Antibody Fv designs against a STAS domain-containing protein from Bacillota

Target sequence: MMKINVCNLDRFFQVVNSCEHPVKLVVSETSAEDLRGNVFVQNLLKDMQDGFTELNIETENSVDAMSLLRFMMEDGKNPEGCKDASLVTAA
Starting antibody, VH and VL: VH: EVQLVESGGGLVQPGGSLRLSCAASGFTDSISIMHWVRQAPGKGLEWVAYIFEIIKRKSYADSVKGRFTISADTSKNTAYLQMNSLRAEDTAVYYCAREEFYSPDNRISTYWGQGTLVTVSS VL: DIQMTQSPSSLSASVGDRVTITCRASQSVGNFLAWYQQKPGKAPKLLIYSASRLQSGVPSRFSGSRSGTDFTLTISSLQPEDFATYYCQQMERSRYTFGQGTKVEIK

Here is the predicted structure of the unmutated complex.
């Protein structure tokens, strides 16, 4: 399990969607949901975002984990992307 | 089978404090947001606060900001509303509501408790 | 905050009538709008979510629609159990607001 603070959720989900193995959002002690291609949950998270958003993520693949860590380091360099996280809407 | 039960309502003087609880039972482990909504006698519904524990996000209506605090204890499936510096206009029935998100079919469901009465009066 | 203006504030109707209730949002809320029914002394009950999707167990005589920032709840043939107060609620941008309510009374 890894704890990620995400500013740019759109780019985060692009990285997530490119992963070859499940990238799971921890929902409870006994439940986690694969985020890859899960537009409904991805849109919910983007809609509810206000600034940096803390996510608890499960991944079992080291290549995918490194992609997510690389994203996190790059995302942290450009905090200006967090200025208006509430504007993303879907119909 | 699912149930939300509010408790902790009562009579309190202006400036006092009260803590409401909302115990959830029978729900599956789904992505959910817990809400407090209040209704003053003879008036419409007013959203008060929510907690989205999965992302540690809380939000409050302007009328209660700085006075009320929402929290959750996921091990007990219980949400709380700590109400401080109570005013007469806070008198209402307080409902908890659970908003659930089911990703397979993009379905949203909202479940409500029966409410607990808070009266702020000298 | 996004203001929801609900109309009418009340209406009288007979069993079998077609009833229409509207909500207007002060700015775009997309499809993030729900409709609730509340009877005296009871908690609200969800009827419609995402502007037009019927909640499980709600009769098909209820329907919702959207045109821009205008949202409509329609009851195609009013039944005795439908006399209640109806609320819209917007759920956009992590802020939740209710309309003022519409009381549906027996004529």
């Amino acid at each position: 399990m890894m704890k990620i603070n995400v500013c740019n959720l759109d780019r985060f989900f692009q990285v997530v969607n490119s992963c070859e193995h499940p990238v799971k959002l921890v929902v409870s002690e006994t439940s986690a949901e694969d985020l890859r291609g899960n537009v409904f949950v991805q849109n919910l998270l983007k809609d509810m975002q206000d600034g940096f958003t803390e996510l608890n993520i499960e991944t079992e693949n080291s290549v995918d984990a490194m992609s997510l860590l690389r994203f996190m380091m790059e995302d942290g360099k450009n905090p200006e992307g967090c200025k208006d996280a509430s504007l993303v809407t879907a119909a | 089978e699912v149930q939300l039960v509010e408790s902790g309502g009562g009579l309190v003087q202006p400036g006092g404090s009260l803590r409401l609880s909302c115990a959830a039972s029978g729900f599956t482990d789904s992505i959910s947001i817990m809400h407090w909504v209040r209704q003053a006698p003879g008036k419409g519904l007013e959203w008060v606060a929510y907690i989205f524990e999965i992302i540690k996000r809380k939000s409050y209506a302007d009328s209660v900001k700085g006075r009320f605090t929402i929290s959750a204890d996921t091990s007990k499936n219980t949400a709380y509303l700590q109400m401080n510096s109570l005013r007469a206009e806070d008198t209402a029935v307080y409902y908890c509501a659970r908003e659930e998100f089911y990703s397979p079919d993009n379905r949203i469901s909202t479940y409500w408790g029966q409410g607990t009465l808070v009266t702020v009066s000298s | 905050d996004i203001q929801m203006t609900q109309s009418p504030s009340s209406l009288s109707a007979s069993v079998g009538d077609r009833v229409t209730i509207t909500c207007r949002a002060s700015q775009s809320v997309g499809n993030f709008l729900a409709w609730y029914q509340q009877k005296p002394g009871k908690a609200p009950k969800l009827l419609i979510y995402s502007a037009s999707r019927l909640q499980s167990g709600v009769p098909s005589r209820f329907s919702g629609s959207r045109s821009g920032t205008d949202f409509t709840l329609t009851i195609s043939s009013l039944q005795p159990e439908d006399f209640a107060t109806y609320y819209c609620q917007q759920m956009e941008r992590s802020r939740y607001t209710f309309g003022q309510g519409t009381k549906v009374e027996i004529k």

Structures and outcomes here are all computational predictions; no binding was measured in an assay. Residues are numbered sequentially along each chain.

1. The modeled complex suggests that VH N106G / VL V29I, versus the parent sequence, loosens binding to the target by a wide margin. N106 sat in CDR-H3, against F40 on a target helix, while V29 in CDR-L1 had no steady contact with the target. With both replacements in place, the model gave no dependable placement for the antibody, so there were no new contacts to compare. Glycine has no side chain to offer F40, which may have contributed, but the pair was tested together and the blame can't be divided. The parent sequence was unchanged.

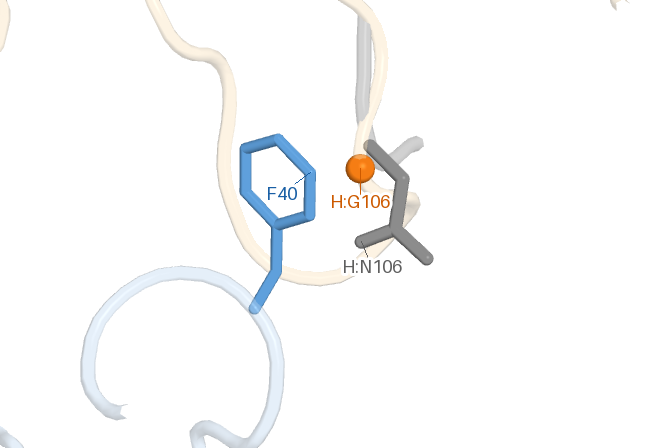
VH N106G in close-up with target residue F40; the old side chain is gray, the new one orange and the target blue. Only one of the repeated predictions is pictured each time, with dashes for its possible hydrogen bonds; the text counts only contacts that most of the models share.

2. Note on VH F52Y / VL N31H: predicted binding goes down, and steeply. F52 in CDR-H2 lay against L44, L45 and M48, a greasy stretch of target helix. N31 in CDR-L1 made no steady contact. The variant's position on the target could not be modeled with confidence. Tyrosine is nearly the same size and shape as phenylalanine but adds a polar hydroxyl, which might sit poorly among such side chains. That is an inference, and the histidine in VL could also have played a part. The parent sequence stayed in place.

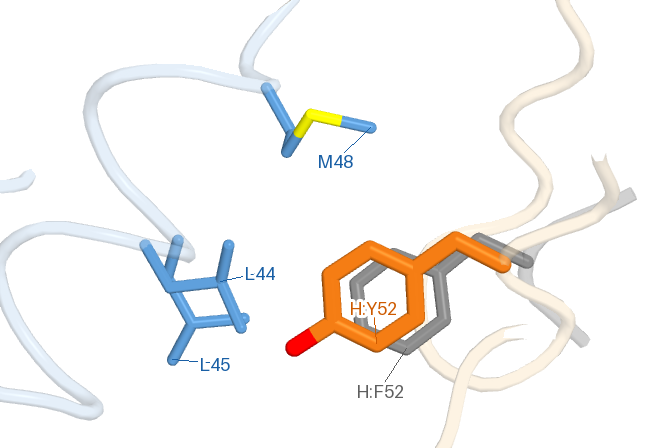
VH F52Y in close-up, with target residues L44, L45 and M48.

3. Judged against the parent sequence, the VH S103T / VL F32Y variant's predicted hold on the target is far looser. S103 in CDR-H3 hydrogen-bonded to the target's E33, on a strand. F32 in CDR-L1 had no lasting contact. Threonine keeps the hydroxyl of serine, so the ability to form that bond was not removed; its additional methyl group may have been hard to fit. No reliable arrangement came out of the model to test this, and the tyrosine in VL changed at the same time. The next design again started from the unmodified parent.

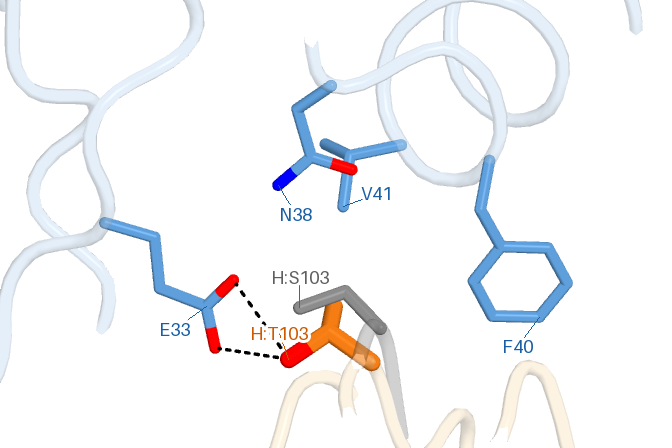
VH S103T in close-up, with target residues E33, N38, F40 and V41.

4. The modeled complex suggests that VH I108L / VL S94L, versus the parent sequence, greatly loosens binding to the target. I108 in CDR-H3 rested on F40. S94 in CDR-L3 did two jobs: its side chain hydrogen-bonded to the backbone of D47 and M48, and it also lay against M48. Leucine is greasy and cannot make those hydrogen bonds, a plausible cost at position 94. The I108L replacement was milder, one branched greasy side chain for another, but its share is unknown. The model settled on no trustworthy placement, and neither replacement was kept.

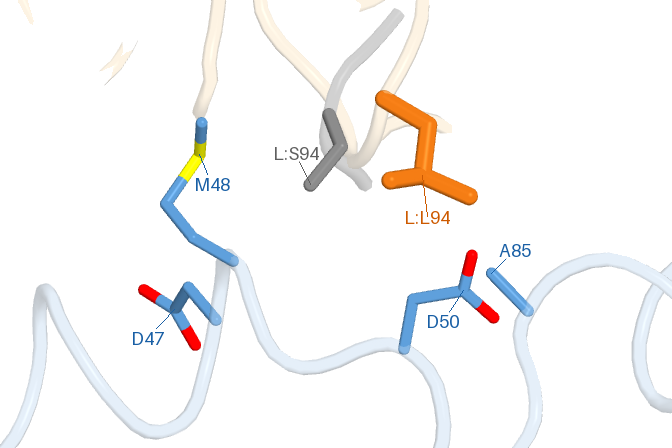
VL S94L in close-up, with target residues D47, M48, D50 and A85.

5. Note on VH I108V / VL S94W: predicted binding goes down by a large amount. The same two positions were involved, I108 beside F40 and S94 at the backbone of D47 and M48. Valine is slightly smaller than isoleucine, whereas tryptophan is far bulkier than serine. Crowding at position 94 is a reasonable guess, though with no convincing placement of the variant it remains a guess, and the two replacements were not separated. The parent sequence carried on unaltered.

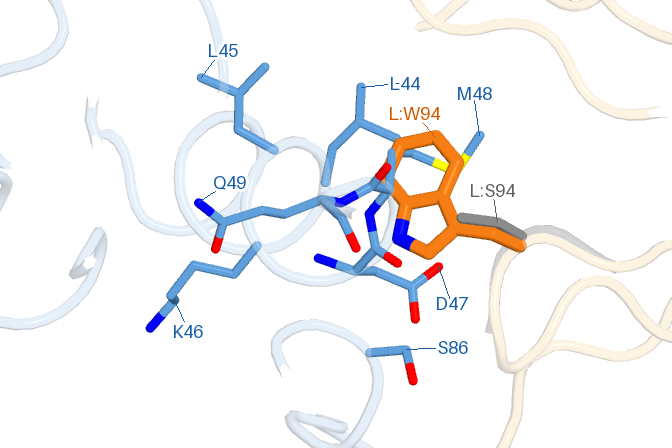
VL S94W laid onto the earlier design's pose, with target residues L44, L45, K46, D47, M48, Q49 and S86.

6. Judged against the parent sequence, the VH I55Y / VL S94M variant's predicted hold on the target is much looser. I55 in CDR-H2 touched M48 on the helix and T53 on a neighboring strand. S94 held the helix end through its hydrogen bonds to the backbone of D47 and M48. Methionine has no hydroxyl with which to replace those bonds, and this may have hurt. Tyrosine at position 55 was also a considerable increase in size, so either replacement could be responsible. The model was unsure where the variant would sit, and the parent sequence was retained.

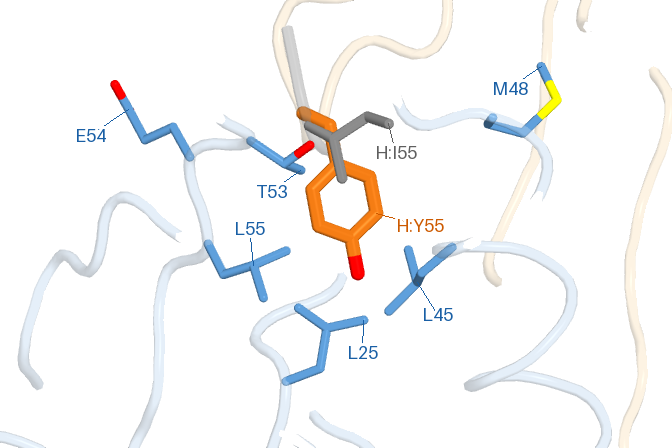
VH I55Y laid onto the earlier design's pose, with target residues L25, L45, M48, T53, E54 and L55.

7. The modeled complex suggests that VH R57V/N106E, versus the parent sequence, tightens binding to the target. R57 in CDR-H2 had formed a salt bridge with D50, in a target loop. V57 gave that up but still rested against D50. In CDR-H3, E106 kept the contact with F40 that N106 had made. On paper a charge pair was lost and nothing obvious was gained, so the contacts do not explain the improvement, and it cannot be assigned to either replacement. Both were carried forward, making this the new parent sequence.

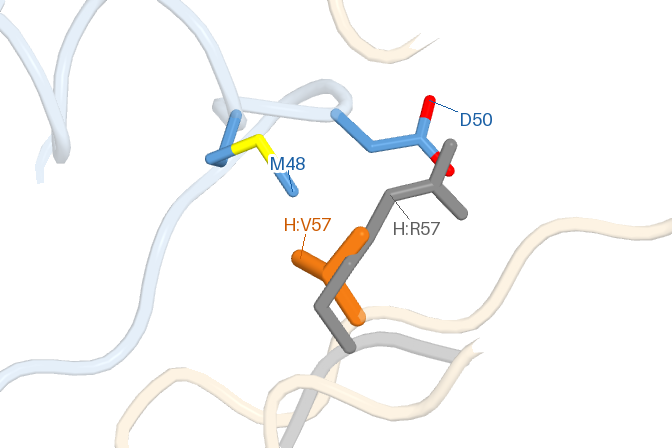
VH R57V in close-up, with target residues M48 and D50.

8. Note on VH I31F / VL Y96M: predicted binding goes down sharply. I31 in CDR-H1 sat among V27, E33 and V41. F31 kept all three neighbors and added L25. Y96 in CDR-L3 had only brushed M48, and M96 had no steady contact. Elsewhere, VH D29 lost its packing on S28 and its backbone hydrogen bond to S31, and VL S94 lost its bond to the backbone of D47. The larger phenylalanine may have disturbed its surroundings despite its extra contact, but the VL replacement clouds that reading. The parent sequence from design 7 remained in use.

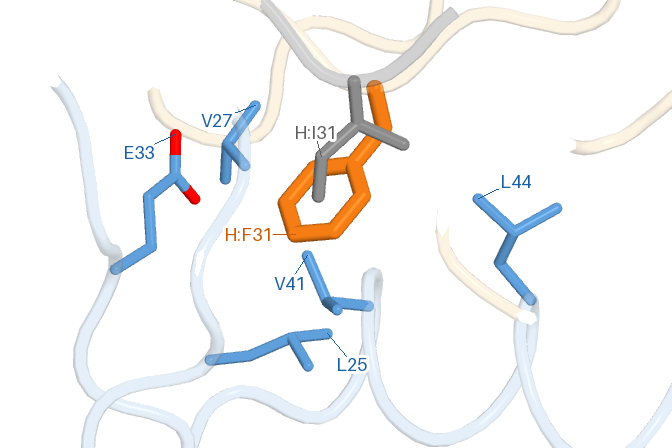
VH I31F in close-up, with target residues L25, V27, E33, V41 and L44.

9. Judged against the parent sequence, the VH I55H variant's predicted hold on the target is far looser. This was a single replacement, so the result belongs to position 55 alone. I55 in CDR-H2 lay against M48 and T53. Histidine is more polar than isoleucine and probably suits the side of a methionine less well. The model offered no firm placement for the variant, so its contacts could not be followed further. Isoleucine was kept.

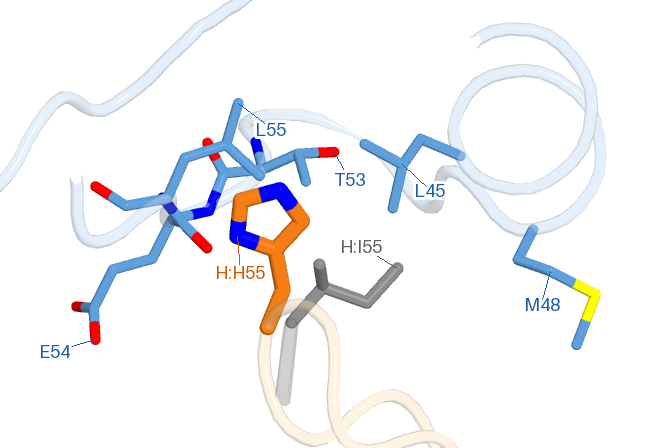
VH I55H laid onto the earlier design's pose, with target residues L45, M48, T53, E54 and L55.

10. The modeled complex suggests that VH F101I/I108K, versus the parent sequence, loosens binding to the target considerably. Both positions are in CDR-H3. I101 still reached F40 and L44, as F101 had, but K108 lost the steady contact with F40. A charged lysine is a poor stand-in for isoleucine beside a phenylalanine, which may account for part of the drop. Further away, VH I55 gained contacts with L45 and L55, while I31 lost E33, I33 lost M48 and D29 lost its backbone hydrogen bond to S31. The replacements were dropped.

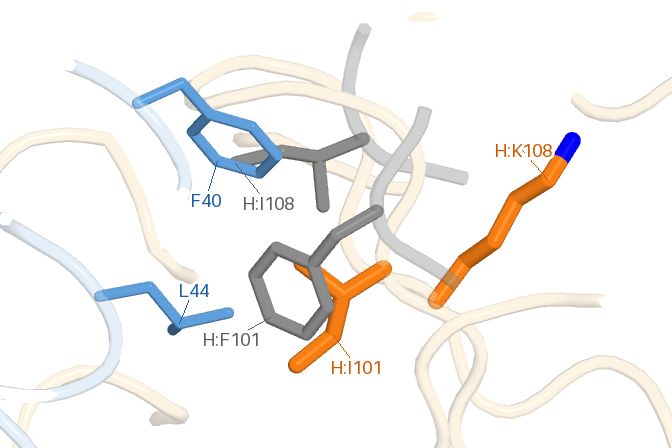
VH F101I/I108K in close-up, with target residues F40 and L44.

11. Note on VH Y102W / VL S94V: predicted binding goes down, again by a large margin. Y102 in CDR-H3 only grazed F40. S94 in CDR-L3 hydrogen-bonded through its side chain to the backbone of D47. Valine is close to serine in size but has no hydroxyl, so the loss of that bond is a likely contributor. The heavier tryptophan in VH cannot be ruled out, since the model did not place the variant with any certainty. The parent sequence was left alone.

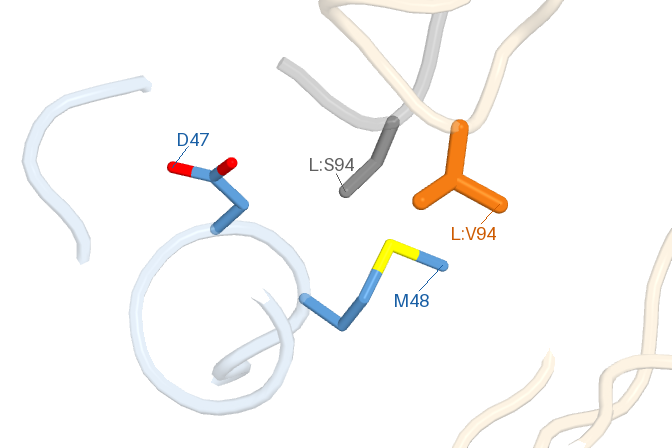
VL S94V laid onto the earlier design's pose, with target residues D47 and M48.

12. Judged against the parent sequence, the VH I33V/E106G variant's predicted hold on the target is far looser. V33 in CDR-H1 still lay against M48, as I33 had. In CDR-H3, G106 made only marginal contact with F40, where E106 had rested firmly. The VL S94 bond to the backbone of D47 also disappeared. The missing side chain at position 106 is the clearest local change and may be the main cost, though valine's smaller size could have added to it. I33 and E106 both stayed in the parent sequence.

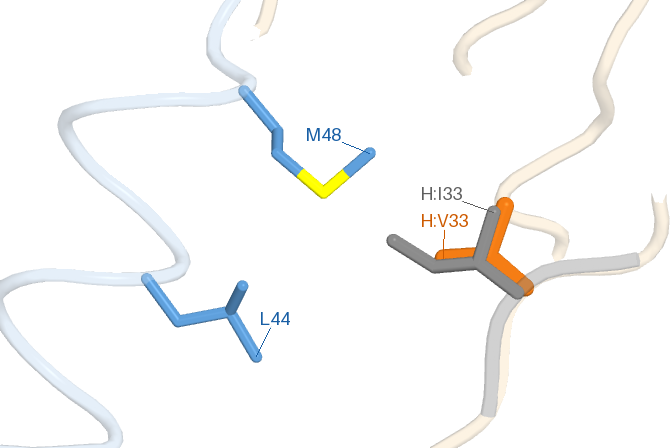
VH I33V in close-up, with target residues L44 and M48.

13. The modeled complex suggests that VH I108Y / VL Y96H, versus the parent sequence, loosens binding to the target. I108 had packed against F40, but Y108 found no steady contact there. H96 in CDR-L3 likewise lost the light touch on M48 that Y96 had made. VL S94 no longer bonded to the backbone of D47. VL E92 moved out of its unfavorable closeness to D47, but VL R93 came near K83, another pair of like charges. Tyrosine may simply be too large for the place isoleucine had filled. The design was not carried forward.

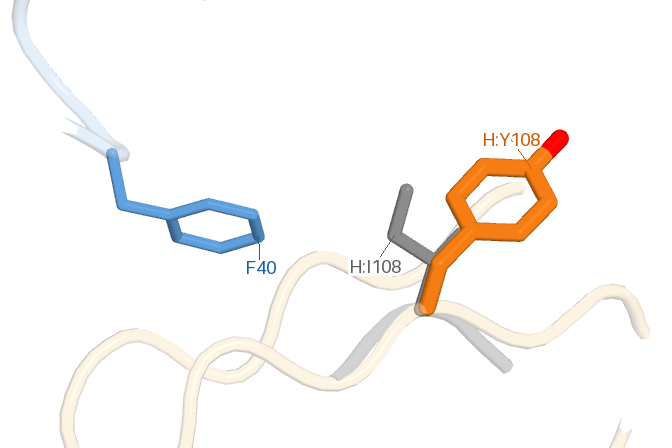
VH I108Y in close-up, with target residue F40.

14. Note on VH F52S/I55F: predicted binding goes down heavily. Both positions are in CDR-H2. F52 covered L44, L45 and M48, while I55 touched M48 and T53. Serine is small and polar and could not cover the same greasy surface, a probable loss. Phenylalanine at position 55 brought bulk nearby, but whether it helped or harmed cannot be told from this pair, and no confident arrangement was predicted. The parent sequence was again kept.

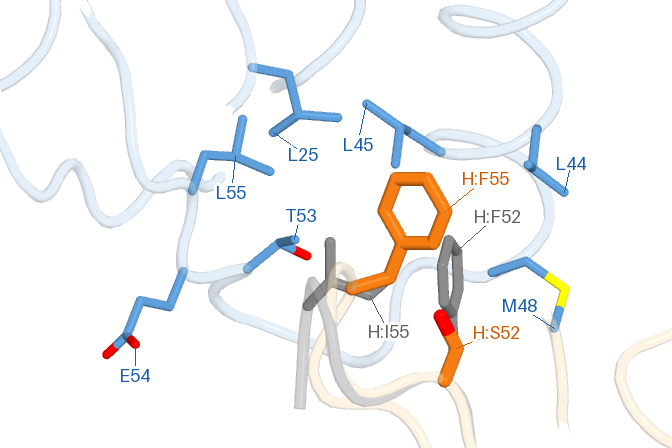
VH I55F/F52S laid onto the earlier design's pose, with target residues L25, L44, L45, M48, T53, E54 and L55.

15. Judged against the parent sequence, the VH F52W/I54K variant's predicted hold on the target is much looser. Its list of contacts looked richer. W52 kept L44, L45 and M48, added V27 and hydrogen-bonded to that residue's backbone. K54 lay along V26, V27 and S28 and formed a salt bridge with E29, where I54 had rested on L25 and V27. The antibody, however, had shifted to a different pose. The larger and charged side chains may have forced that shift, at the expense of the original fit. Neither replacement was adopted.

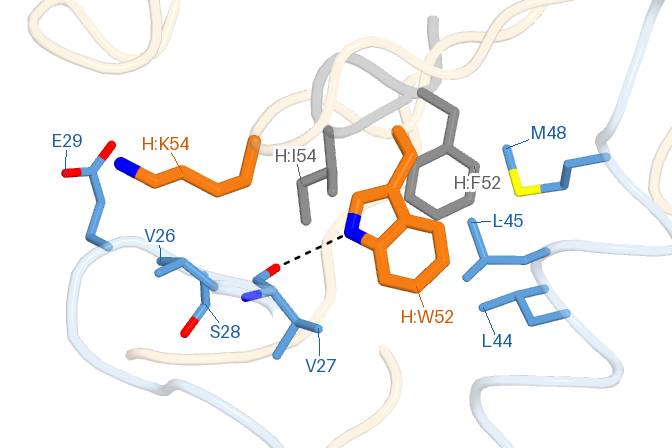
VH F52W/I54K in close-up, with target residues V26, V27, S28, E29, L44, L45 and M48.

16. The modeled complex suggests that VL F32R, versus the parent sequence, tightens binding to the target. This was a single replacement in CDR-L1. F32 had scarcely met D47; R32 made light contacts with L44, D47 and M48. The positive charge of arginine near the negative charge of D47 is a plausible source of the gain, though no salt bridge was modeled. The VL S94 bond to the backbone of D47 was lost, so that bond was evidently not essential to a better prediction. R32 joined the parent sequence.

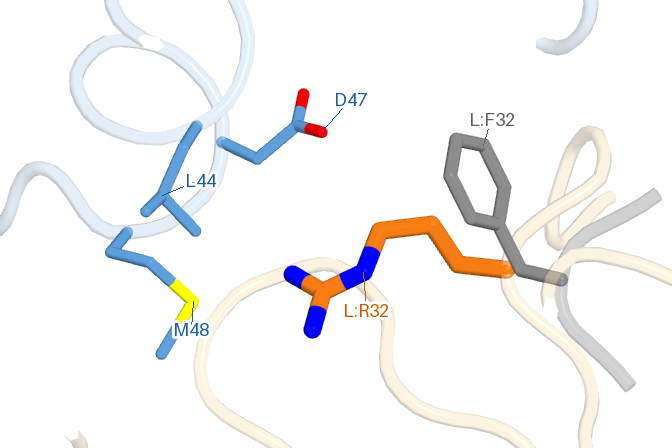
VL F32R in close-up, with target residues L44, D47 and M48.

17. Note on VH I54T / VL R93G: predicted binding goes down. I54 in CDR-H2 had rested on L25 and V27, two strand residues. T54 kept L25 but lost V27. In CDR-L3, R93 had lightly touched D47, and G93 lightly touched both D47 and M48. Threonine is smaller and more polar than isoleucine, which fits the thinner contact with the strand. Removing arginine's positive charge near D47 might also have mattered, and the pair does not show which counted more. The parent sequence kept I54 and R93.

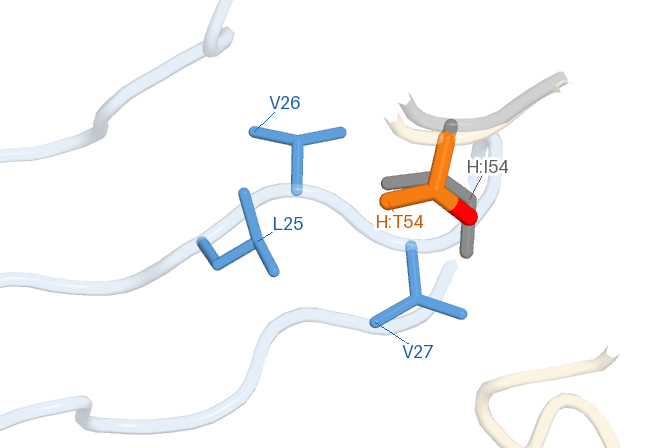
VH I54T in close-up, with target residues L25, V26 and V27.

18. Judged against the parent sequence, the VH V57R / VL E92F variant's predicted hold on the target is firmer. R57 in CDR-H2 now hydrogen-bonded through its side chain to the backbone of M48, where V57 had only touched D50. In CDR-L3, E92 had placed a negative charge near D47, and F92 packed on D47 instead. Removing that repulsion is a likely benefit, although the two replacements came together. VL R32 now packed on D47, VL R93 gained a backbone-to-backbone hydrogen bond with it, and VH K56 reached E54. Some VH contacts were lost: D29 with S28, F52 with L45 and I55 with M48. Both replacements were carried forward.

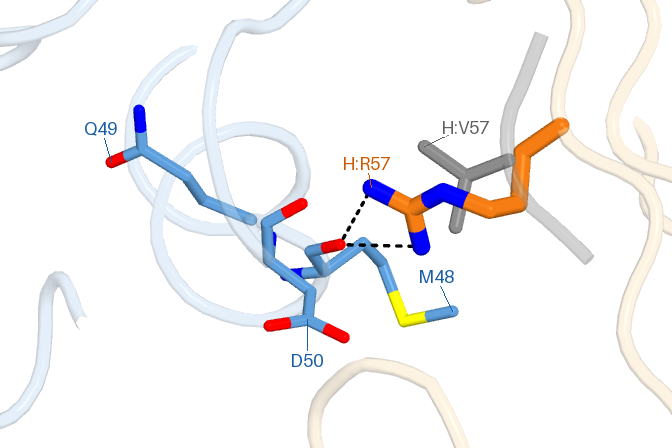
VH V57R in close-up, with target residues M48, Q49 and D50.

Design 18 was the best overall, with predicted binding far better than that of the starting antibody. It differs from the start by VH N106E and VL F32R/E92F; VH position 57 went from arginine to valine and back.

Final antibody, VH and VL: VH: EVQLVESGGGLVQPGGSLRLSCAASGFTDSISIMHWVRQAPGKGLEWVAYIFEIIKRKSYADSVKGRFTISADTSKNTAYLQMNSLRAEDTAVYYCAREEFYSPDERISTYWGQGTLVTVSS VL: DIQMTQSPSSLSASVGDRVTITCRASQSVGNRLAWYQQKPGKAPKLLIYSASRLQSGVPSRFSGSRSGTDFTLTISSLQPEDFATYYCQQMFRSRYTFGQGTKVEIK

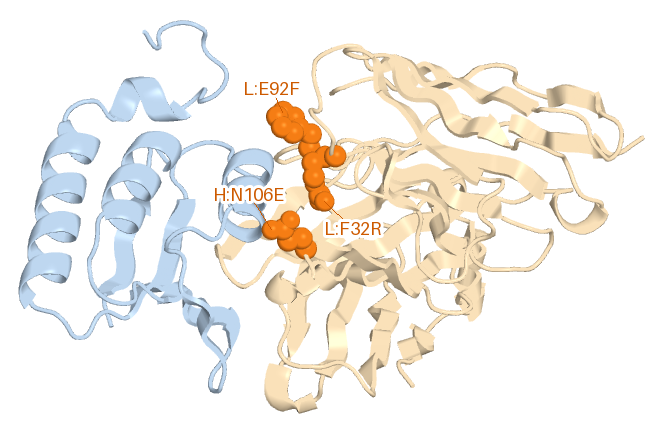
The whole final complex, with the target in pale blue, the binder in pale orange and the side chains that differ from the start as orange spheres.

What this target wants from a binder

The predictions favor a greasy VH surface against the target's helix and neighboring strands. In the final model, VH I31 and I54 cover the strand residues L25 and V27, I33 and F52 meet M48, and F101 and I108 meet F40. Every replacement tried at these positions was predicted to weaken binding, including close relatives such as F52Y and I108V, but always alongside a second replacement, so each one's own effect is uncertain. At VH position 55 the case for isoleucine is firmer, because I55H failed by itself.

VH position 106 needs a side chain that rests on F40. Glutamate was present in the improved designs and glycine in two poor ones, always in combination. VH S103, bonded to E33 and N38 in the final model, is best left as serine, on the evidence of one paired test.

Around D47, the predictions favor a VL surface without negative charge. F32R is the best-supported step, since it was tested alone; E92F fits the same idea but came with V57R. At VL position 94, a small side chain able to hydrogen-bond looks safest: leucine, tryptophan, methionine and valine all appeared in much weaker designs, each with a partner. Its bonding partner can change, and in the final model it is D50. VH position 57 remains open, as both valine and arginine arrived with improvements.

The main things to avoid are polar or charged side chains in the greasy VH contacts, added bulk where the fit is already close, and negative charge beside D47. A longer list of contacts is no guarantee either, as design 15 showed when its pose shifted.